The target is flavodoxin from Chloroflexota.

Target sequence: MYRILVTYASKIGSTIDVAEVIAKMLEDHDIRVDLYEIENAPSDLDKYDAVVVGSPIRRGAWLPEAVNFVKQHKAALYRKPVAYFVTCLTLQNDTPENHNEVYHYIDPVLDMLHPIDVGLFAGKLDTEELPLATRLMMRLKRVKEGDFRDWDLIRHWALHLRQMIKSRLQDPVLA

Starting binder sequence: MRIYYEFSDPKQVTITARSGREYVLLIRLVFPYDEDGNPLPSSWDVLVHSKGRRSEYYRLKDEDEVRELIRRIRRR

Predicted starting complex, target first:
Amino acid sequence: MYRILVTYASKIGSTIDVAEVIAKMLEDHDIRVDLYEIENAPSDLDKYDAVVVGSPIRRGAWLPEAVNFVKQHKAALYRKPVAYFVTCLTLQNDTPENHNEVYHYIDPVLDMLHPIDVGLFAGKLDTEELPLATRLMMRLKRVKEGDFRDWDLIRHWALHLRQMIKSRLQDPVLA
Amino acid sequence: MRIYYEFSDPKQVTITARSGREYVLLIRLVFPYDEDGNPLPSSWDVLVHSKGRRSEYYRLKDEDEVRELIRRIRRR
Repeated sequence: MYRILVTYASKIGSTIDVAEVIAKMLEDHDIRVDLYEIENAPSDLDKYDAVVVGSPIRRGAWLPEAVNFVKQHKAALYRKPVAYFVTCLTLQNDTPENHNEVYHYIDPVLDMLHPIDVGLFAGKLDTEELPLATRLMMRLKRVKEGDFRDWDLIRHWALHLRQMIKSRLQDPVLA
Repeated sequence: MRIYYEFSDPKQVTITARSGREYVLLIRLVFPYDEDGNPLPSSWDVLVHSKGRRSEYYRLKDEDEVRELIRRIRRR
């Protein structure tokens, strides 16, 4: 029985929903998945065979709690398969330039630990949760609200990641 | 139009450039197709990372472009 941790920074529903779908798709008859917001994640990661860490992009960066999670647990994470996922509104437009920008935003965690894969996913824009001044600015610029998450991409990425994790755990020489 | 994706497993390649600087590449084939199952142009997706430097992402059309990217990195 393999155990996978899926953990994420954010209290907003759009990233939480992505983490939930990833966790569900990683589950299998021989895989148990624990899903935690980072603030509630176990401090001891030794029971996990693999770890998935996710965060939205805010102000051009992963949230600090996600970066700090990787930093705090670097020694434990170094010896096991690790994947990252990112939600970012920019990714509603699938261009090489937008992907390049989003990868730059996670350079701090790439510097600390290089993952086996990175999932880049579009986010959701709901202006009702934003300060009034920001909402007015977005109306003046005619910024489009919407849910741009590609659920088929997210599910397919997670199922592919599951197979990669199983392969690495079943044949440690490939690690 | 709805686009679906198939992927190869990512391959990690470490390159030491002439400067002595190490680069880690994450290389993957991506096979997009439409909702009718028709293939769309595939790509070689390459993430290039070196500690303390800005990551670079390339969507390359074929293996020759990947080899040229590797050669360019080696000359850094």

All structures and outcomes here are computed by a structural model and have not been checked by measurement.

## Design 1: R59->E

Let's talk about R59->E. It is predicted to hurt binding relative to the template, the best design so far, which here is the starting binder. R59, on the binder's fifth strand, forms a salt bridge with target D94 and packs against P96. Glutamate still reaches P96 but loses the bridge and brings a negative charge near D94, which probably explains the decline. A new backbone hydrogen bond from binder D9 to target H160 does not compensate.

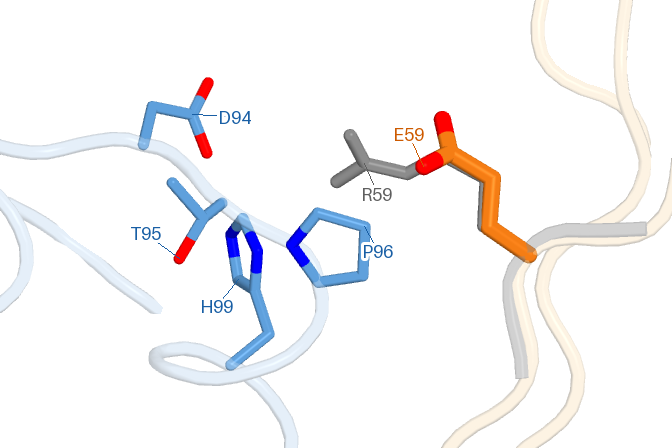
R59->E near target D94, T95, P96 and H99, with the old side chain gray, the new one orange and target residues blue. Only one of the repeated predictions is pictured each time, with dashes for its possible hydrogen bonds; some don't hold up in repeat predictions, and the text doesn't count them.

## Design 2: R53->I + R59->Y

The predicted affinity conferred by R53->I + R59->Y trails that of the template by a wide margin, and the model cannot place the binder reliably. Binder R53, in a loop, only grazes target D107, whereas R59 pairs with D94. Tyrosine cannot form that salt bridge, making position 59 the likelier cause, although the replacements are not tested separately.

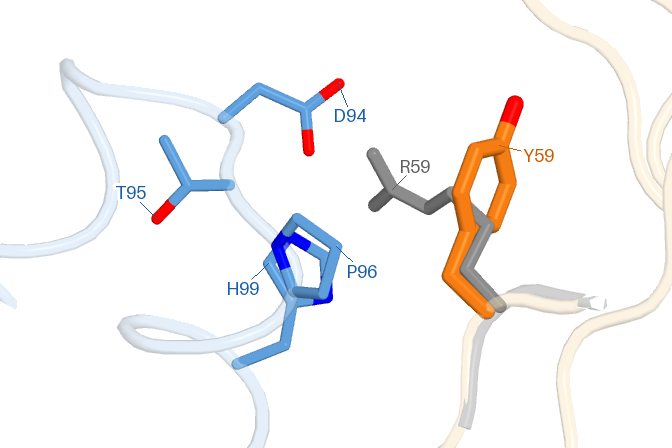
R59->Y laid onto the template's pose, near target D94, T95, P96 and H99.

## Design 3: P10->S

P10->S, when placed in the template, favorably shifts predicted binding. The binder's loop proline rests against target D117 and M164. Serine keeps the M164 contact and forms a hydrogen bond to D117, which proline cannot do. Nearby, binder F7 gains packing against target H160, and the S8 backbone gains a hydrogen bond to it. A more flexible, polar loop may settle better against this patch. This design becomes the template.

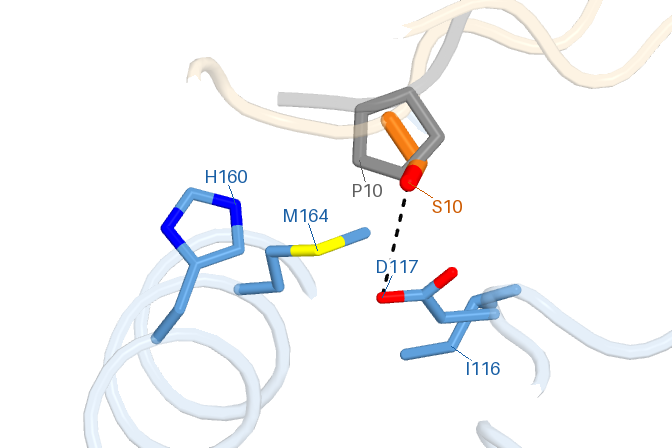
P10->S among target I116, D117, H160 and M164.

## Design 4: F7->Y

According to the prediction, F7->Y makes the binder worse at holding the target. On the binder's first strand, F7 packs against L153, H156 and H160 of a target helix. Tyrosine retains H160 and makes a backbone hydrogen bond to it, but loses the packing on L153 and H156. The added hydroxyl probably fits poorly in this partly hydrophobic site and displaces the ring. F7 stays.

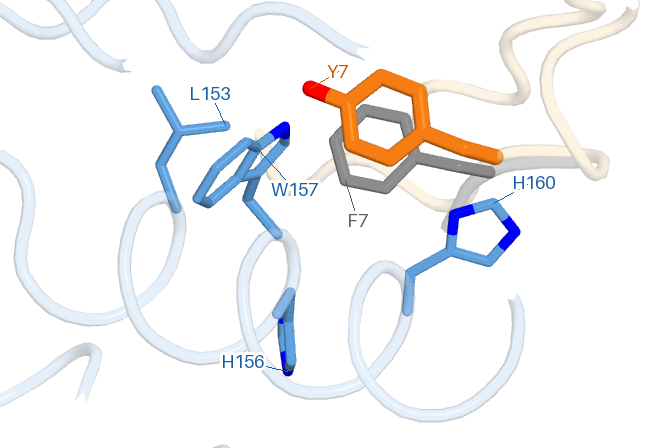
F7->Y beside target L153, H156, W157 and H160.

## Design 5: R28->K + S43->Y

The R28->K + S43->Y variant is predicted to be a stronger binder than the template. On the binder's third strand, lysine preserves the salt bridge that arginine makes with target D117, so either positive side chain can serve this aspartate. Position 43, on the fourth strand, has no lasting target contact as serine or tyrosine. The contacts do not explain the gain, and neither replacement can be credited alone. Both enter the template.

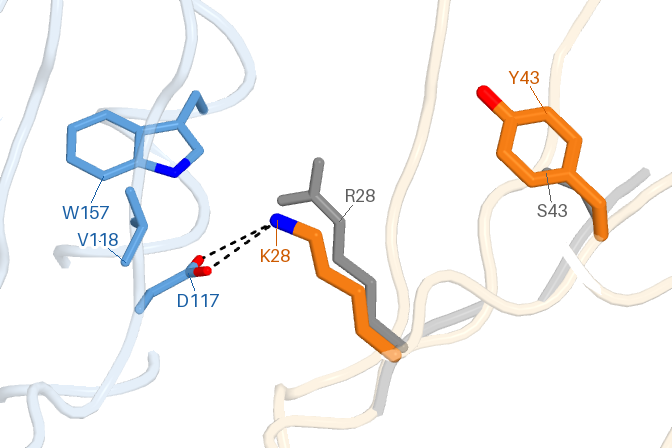
R28->K + S43->Y, shown with target D117, V118 and W157.

## Design 6: E6->F + F31->H + H49->N + E63->L

If E6->F + F31->H + H49->N + E63->L is made, the binder is expected to bind the target better. On the first strand, E6 has no steady target contact, while phenylalanine packs against target H156. On the fourth strand, H49 packs against target D107 and L110 and hydrogen-bonds to D111. The smaller asparagine gives up D107 and the bond to the D111 backbone, keeps L110 and a bond to D111, and hydrogen-bonds to H114. Binder positions 31 and 63 make no steady target contact before or after.

Elsewhere, binder Y5 gains a backbone hydrogen bond to target H156, and binder L26 packs against P115. Binder S10 switches its hydrogen bond from D117 to H160, while S8 and D9 lose theirs to H160. The new aromatic packing and the amide's fit are plausible contributors, but their effects cannot be separated. All four replacements are carried forward.

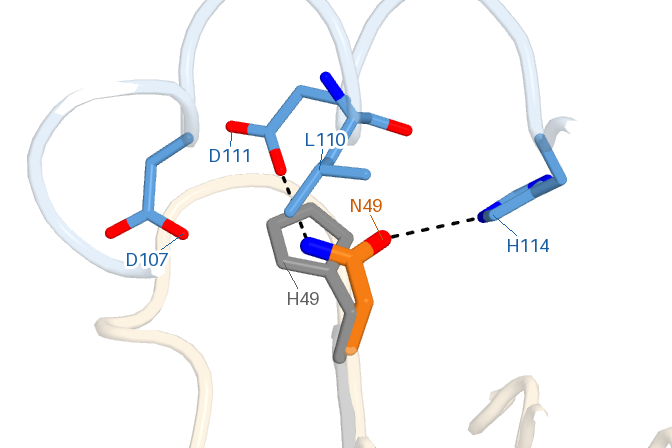
H49->N among target D107, L110, D111 and H114.

## Design 7: V24->Q + L26->W

Let's talk about V24->Q + L26->W. The pair leaves predicted binding essentially unchanged. Both positions lie on the binder's third strand, facing a target loop. Glutamine keeps valine's packing on target H114 and adds a hydrogen bond to it. Leucine packs against P115 and I116, whereas tryptophan covers H114 and P115 and hydrogen-bonds to the P115 backbone. Binder Q12 also picks up contacts with P115, I116 and R168. The extra hydrogen bonds may merely replace bonds to water, and the template is kept.

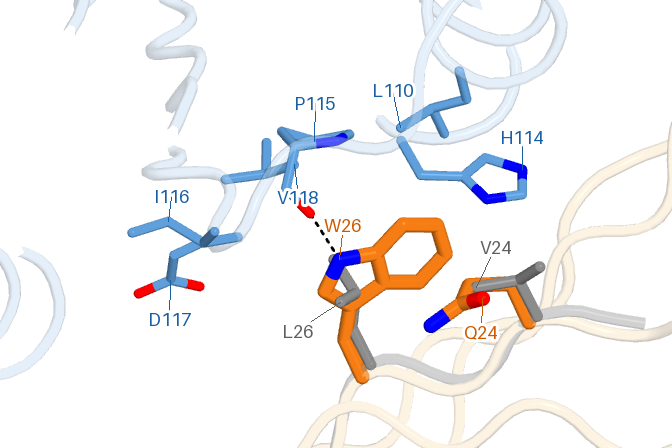
V24->Q + L26->W facing target L110, H114, P115, I116, D117 and V118.

## Design 8: S50->Y + R53->N

The computed affinity conferred by S50->Y + R53->N roughly equals that of the template. In this binder loop, position 50 only brushes target D111 and position 53 only brushes D107, with either old or new side chains. Binder Q12 gains a hydrogen bond to the target's P115 backbone, without evident benefit. These peripheral positions seem tolerant, which strengthens the suspicion on R59->Y in design 2. Neither replacement is adopted.

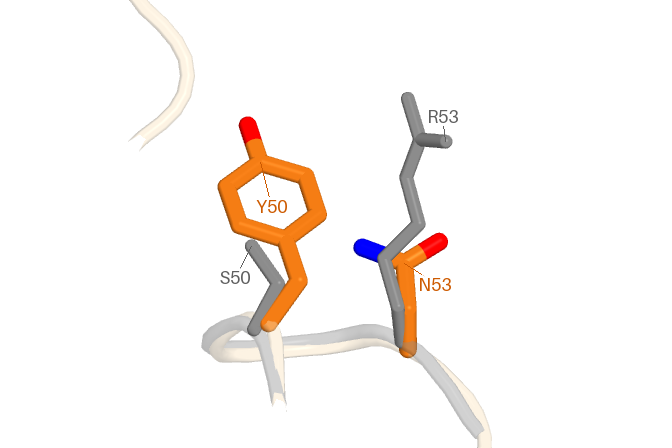
S50->Y + R53->N, with no target residue close enough to be drawn.

## Design 9: R59->N

R59->N, when placed in the template, shifts predicted binding sharply for the worse, leaving no dependable pose. Asparagine is short and neutral, so it cannot reproduce arginine's salt bridge to target D94 and offers less surface to P96. This single replacement points to R59 as an anchor. The contacts do not explain why glutamate, on an earlier template, retains a pose. R59 stays.

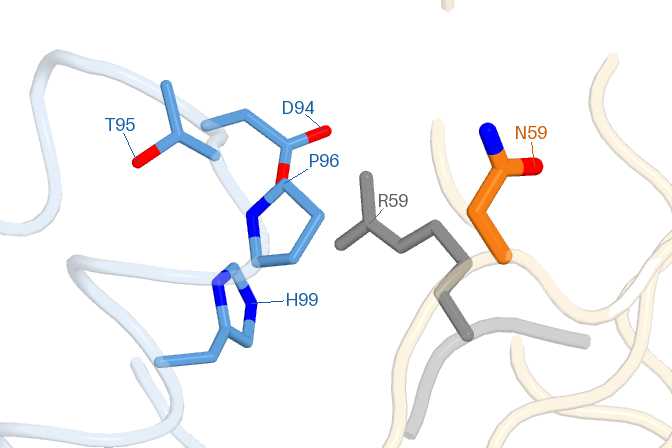
R59->N laid onto the template's pose, near target D94, T95, P96 and H99.

## Design 10: Y4->N

According to the prediction, Y4->N weakens the binder's hold on the target. Both side chains pack against target D152 from the first strand, but with asparagine, binder R2 loses its salt bridge to D152. A new contact between binder L26 and target D117 does not offset this. The tyrosine ring may help position R2 or stabilize the strand, and it remains in the template.

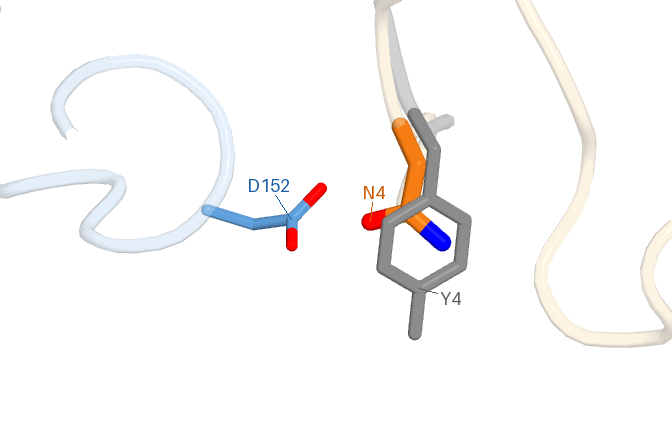
Y4->N beside target D152.

## Design 11: R53->M + R54->H

The R53->M + R54->H variant is predicted to be a far weaker binder than the template, with no well-defined placement. Binder R53 is marginal to the interface, but its loop neighbor R54 both hydrogen-bonds to and packs against target H104. Histidine is shorter and mostly uncharged, and may not reach this partner. Since position 53 accepts asparagine in design 8, R54->H is the likelier cause, though methionine's effect is not isolated.

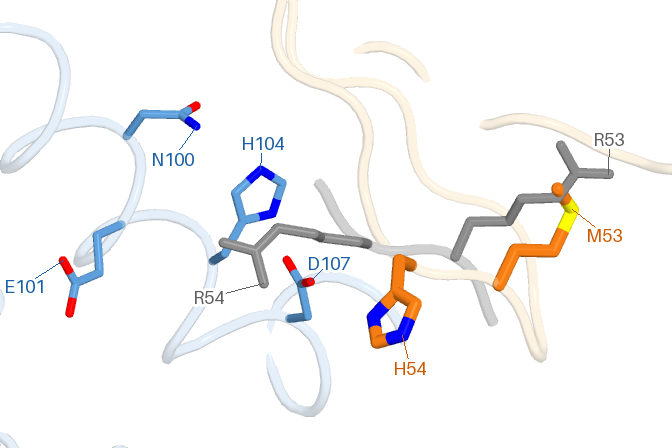
R53->M + R54->H near target N100, E101, H104 and D107.

## Design 12: S8->N + Y57->I

If S8->N + Y57->I is made, the binder is expected to bind much worse, and its position becomes uncertain. Binder S8 makes only a glancing contact with target H160. Y57, on the fifth strand, lies across target P96, H99, N100 and Y103, with its backbone hydrogen-bonded to N100. Isoleucine probably cannot cover this helical surface as a flat ring does, although S8->N may also contribute. The template is unchanged.

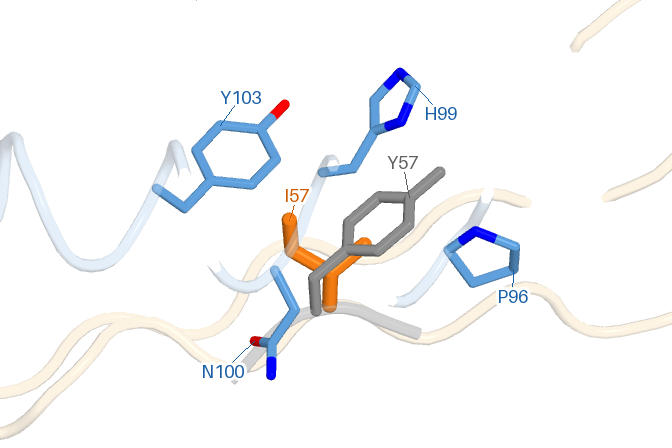
Y57->I laid onto the template's pose, beside target P96, H99, N100 and Y103.

## Design 13: F6->I + S55->V

Let's talk about F6->I + S55->V. The pair is predicted to hurt binding severely, and no convincing complex emerges. Binder F6 packs against target H156, and the loop residue S55 hydrogen-bonds to target D107 through both backbone and side chain. Isoleucine removes the aromatic ring, while valine puts a branched, nonpolar group where a hydroxyl meets a carboxylate. Either could be responsible, and neither is kept.

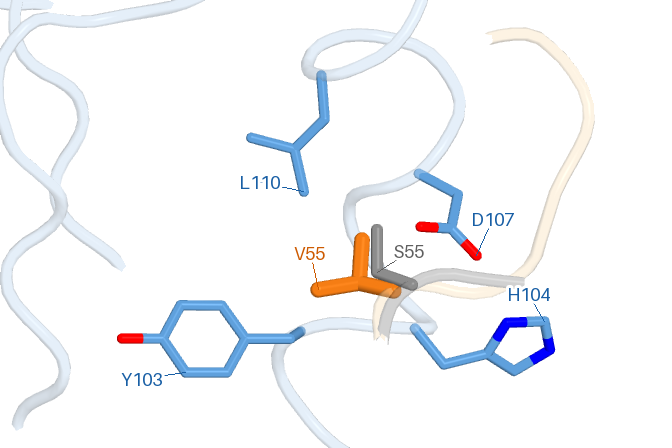
S55->V laid onto the template's pose, near target Y103, H104, D107 and L110.

## Design 14: F6->R + K28->L + S55->N + R59->P

The predicted affinity conferred by F6->R + K28->L + S55->N + R59->P falls far below that of the template, with no trustworthy pose. The binder gives up the side chains that pair with target D117 and D94, along with the ring against H156. Asparagine at 55 is polar but may be too large beside D107, and proline at 59 could distort the strand. The loss cannot be assigned to any one replacement.

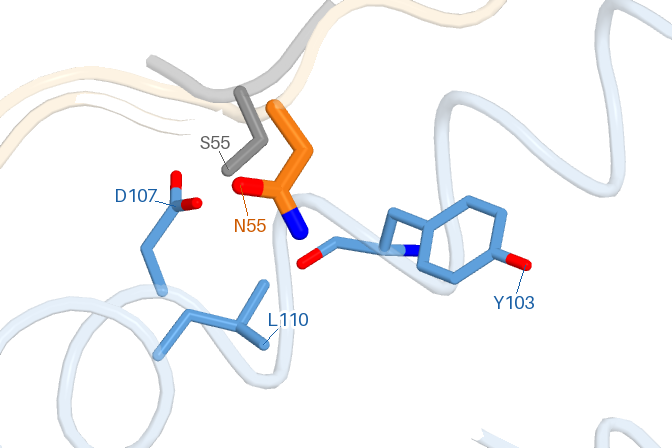
S55->N laid onto the template's pose, near target Y103, D107 and L110.

## Design 15: Q12->R + V24->T + K28->H + N49->R

Q12->R + V24->T + K28->H + N49->R, when placed in the template, shifts predicted binding very unfavorably, and the binder cannot be positioned with confidence. Binder Q12, on the second strand, only skims target H114 and P115, while V24 packs against H114. Histidine at 28 is unlikely to sustain the D117 salt bridge, and arginine at 49 may crowd the site that asparagine occupies among L110, D111 and H114. These explanations are not tested individually, and the template stands.

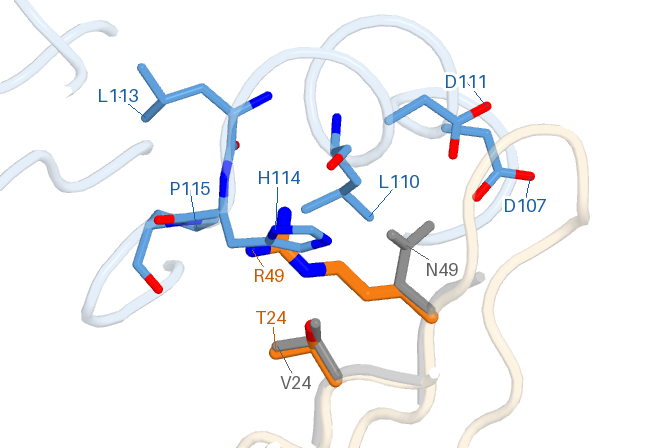
N49->R + V24->T laid onto the template's pose, near target D107, L110, D111, L113, H114 and P115.

## Final design

The best overall is design 6, which carries E6->F + P10->S + R28->K + F31->H + S43->Y + H49->N + E63->L. It has a confidently modelled interface and is predicted to bind far better than the starting binder.

Final binder sequence: MRIYYFFSDSKQVTITARSGREYVLLIKLVHPYDEDGNPLPSYWDVLVNSKGRRSEYYRLKDLDEVRELIRRIRRR

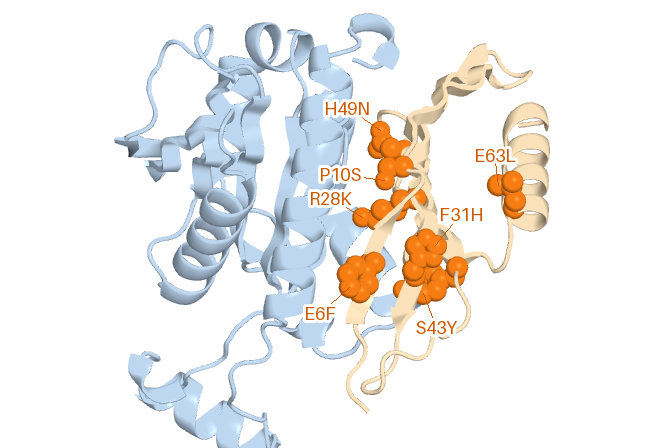
The whole final complex, with the target pale blue, the binder pale orange and side chains that differ from the start as orange spheres.

## What this target wants from a binder

The predictions favor positive side chains opposite the target's aspartates: binder R59 at D94, K28 at D117, and R2 at D150 and D152. They favor aromatic rings against its helices, with binder Y4 at D152, F6 at H156, F7 across L153, H156, W157 and H160, and Y57 across P96, H99, N100 and Y103. Compact polar residues suit the hydrogen-bonding sites, with binder S10 at H160, N49 at D111 and H114, and S55 at D107, while the longer R54 reaches H104.

Single replacements argue against giving up R59, adding a hydroxyl to F7 or shrinking Y4 to asparagine. Combined replacements suggest, less directly, keeping F6, K28, N49, R54, S55 and Y57. Larger side chains at binder positions 24 and 26, and the changes tried together at 50 and 53, bring no predicted gain.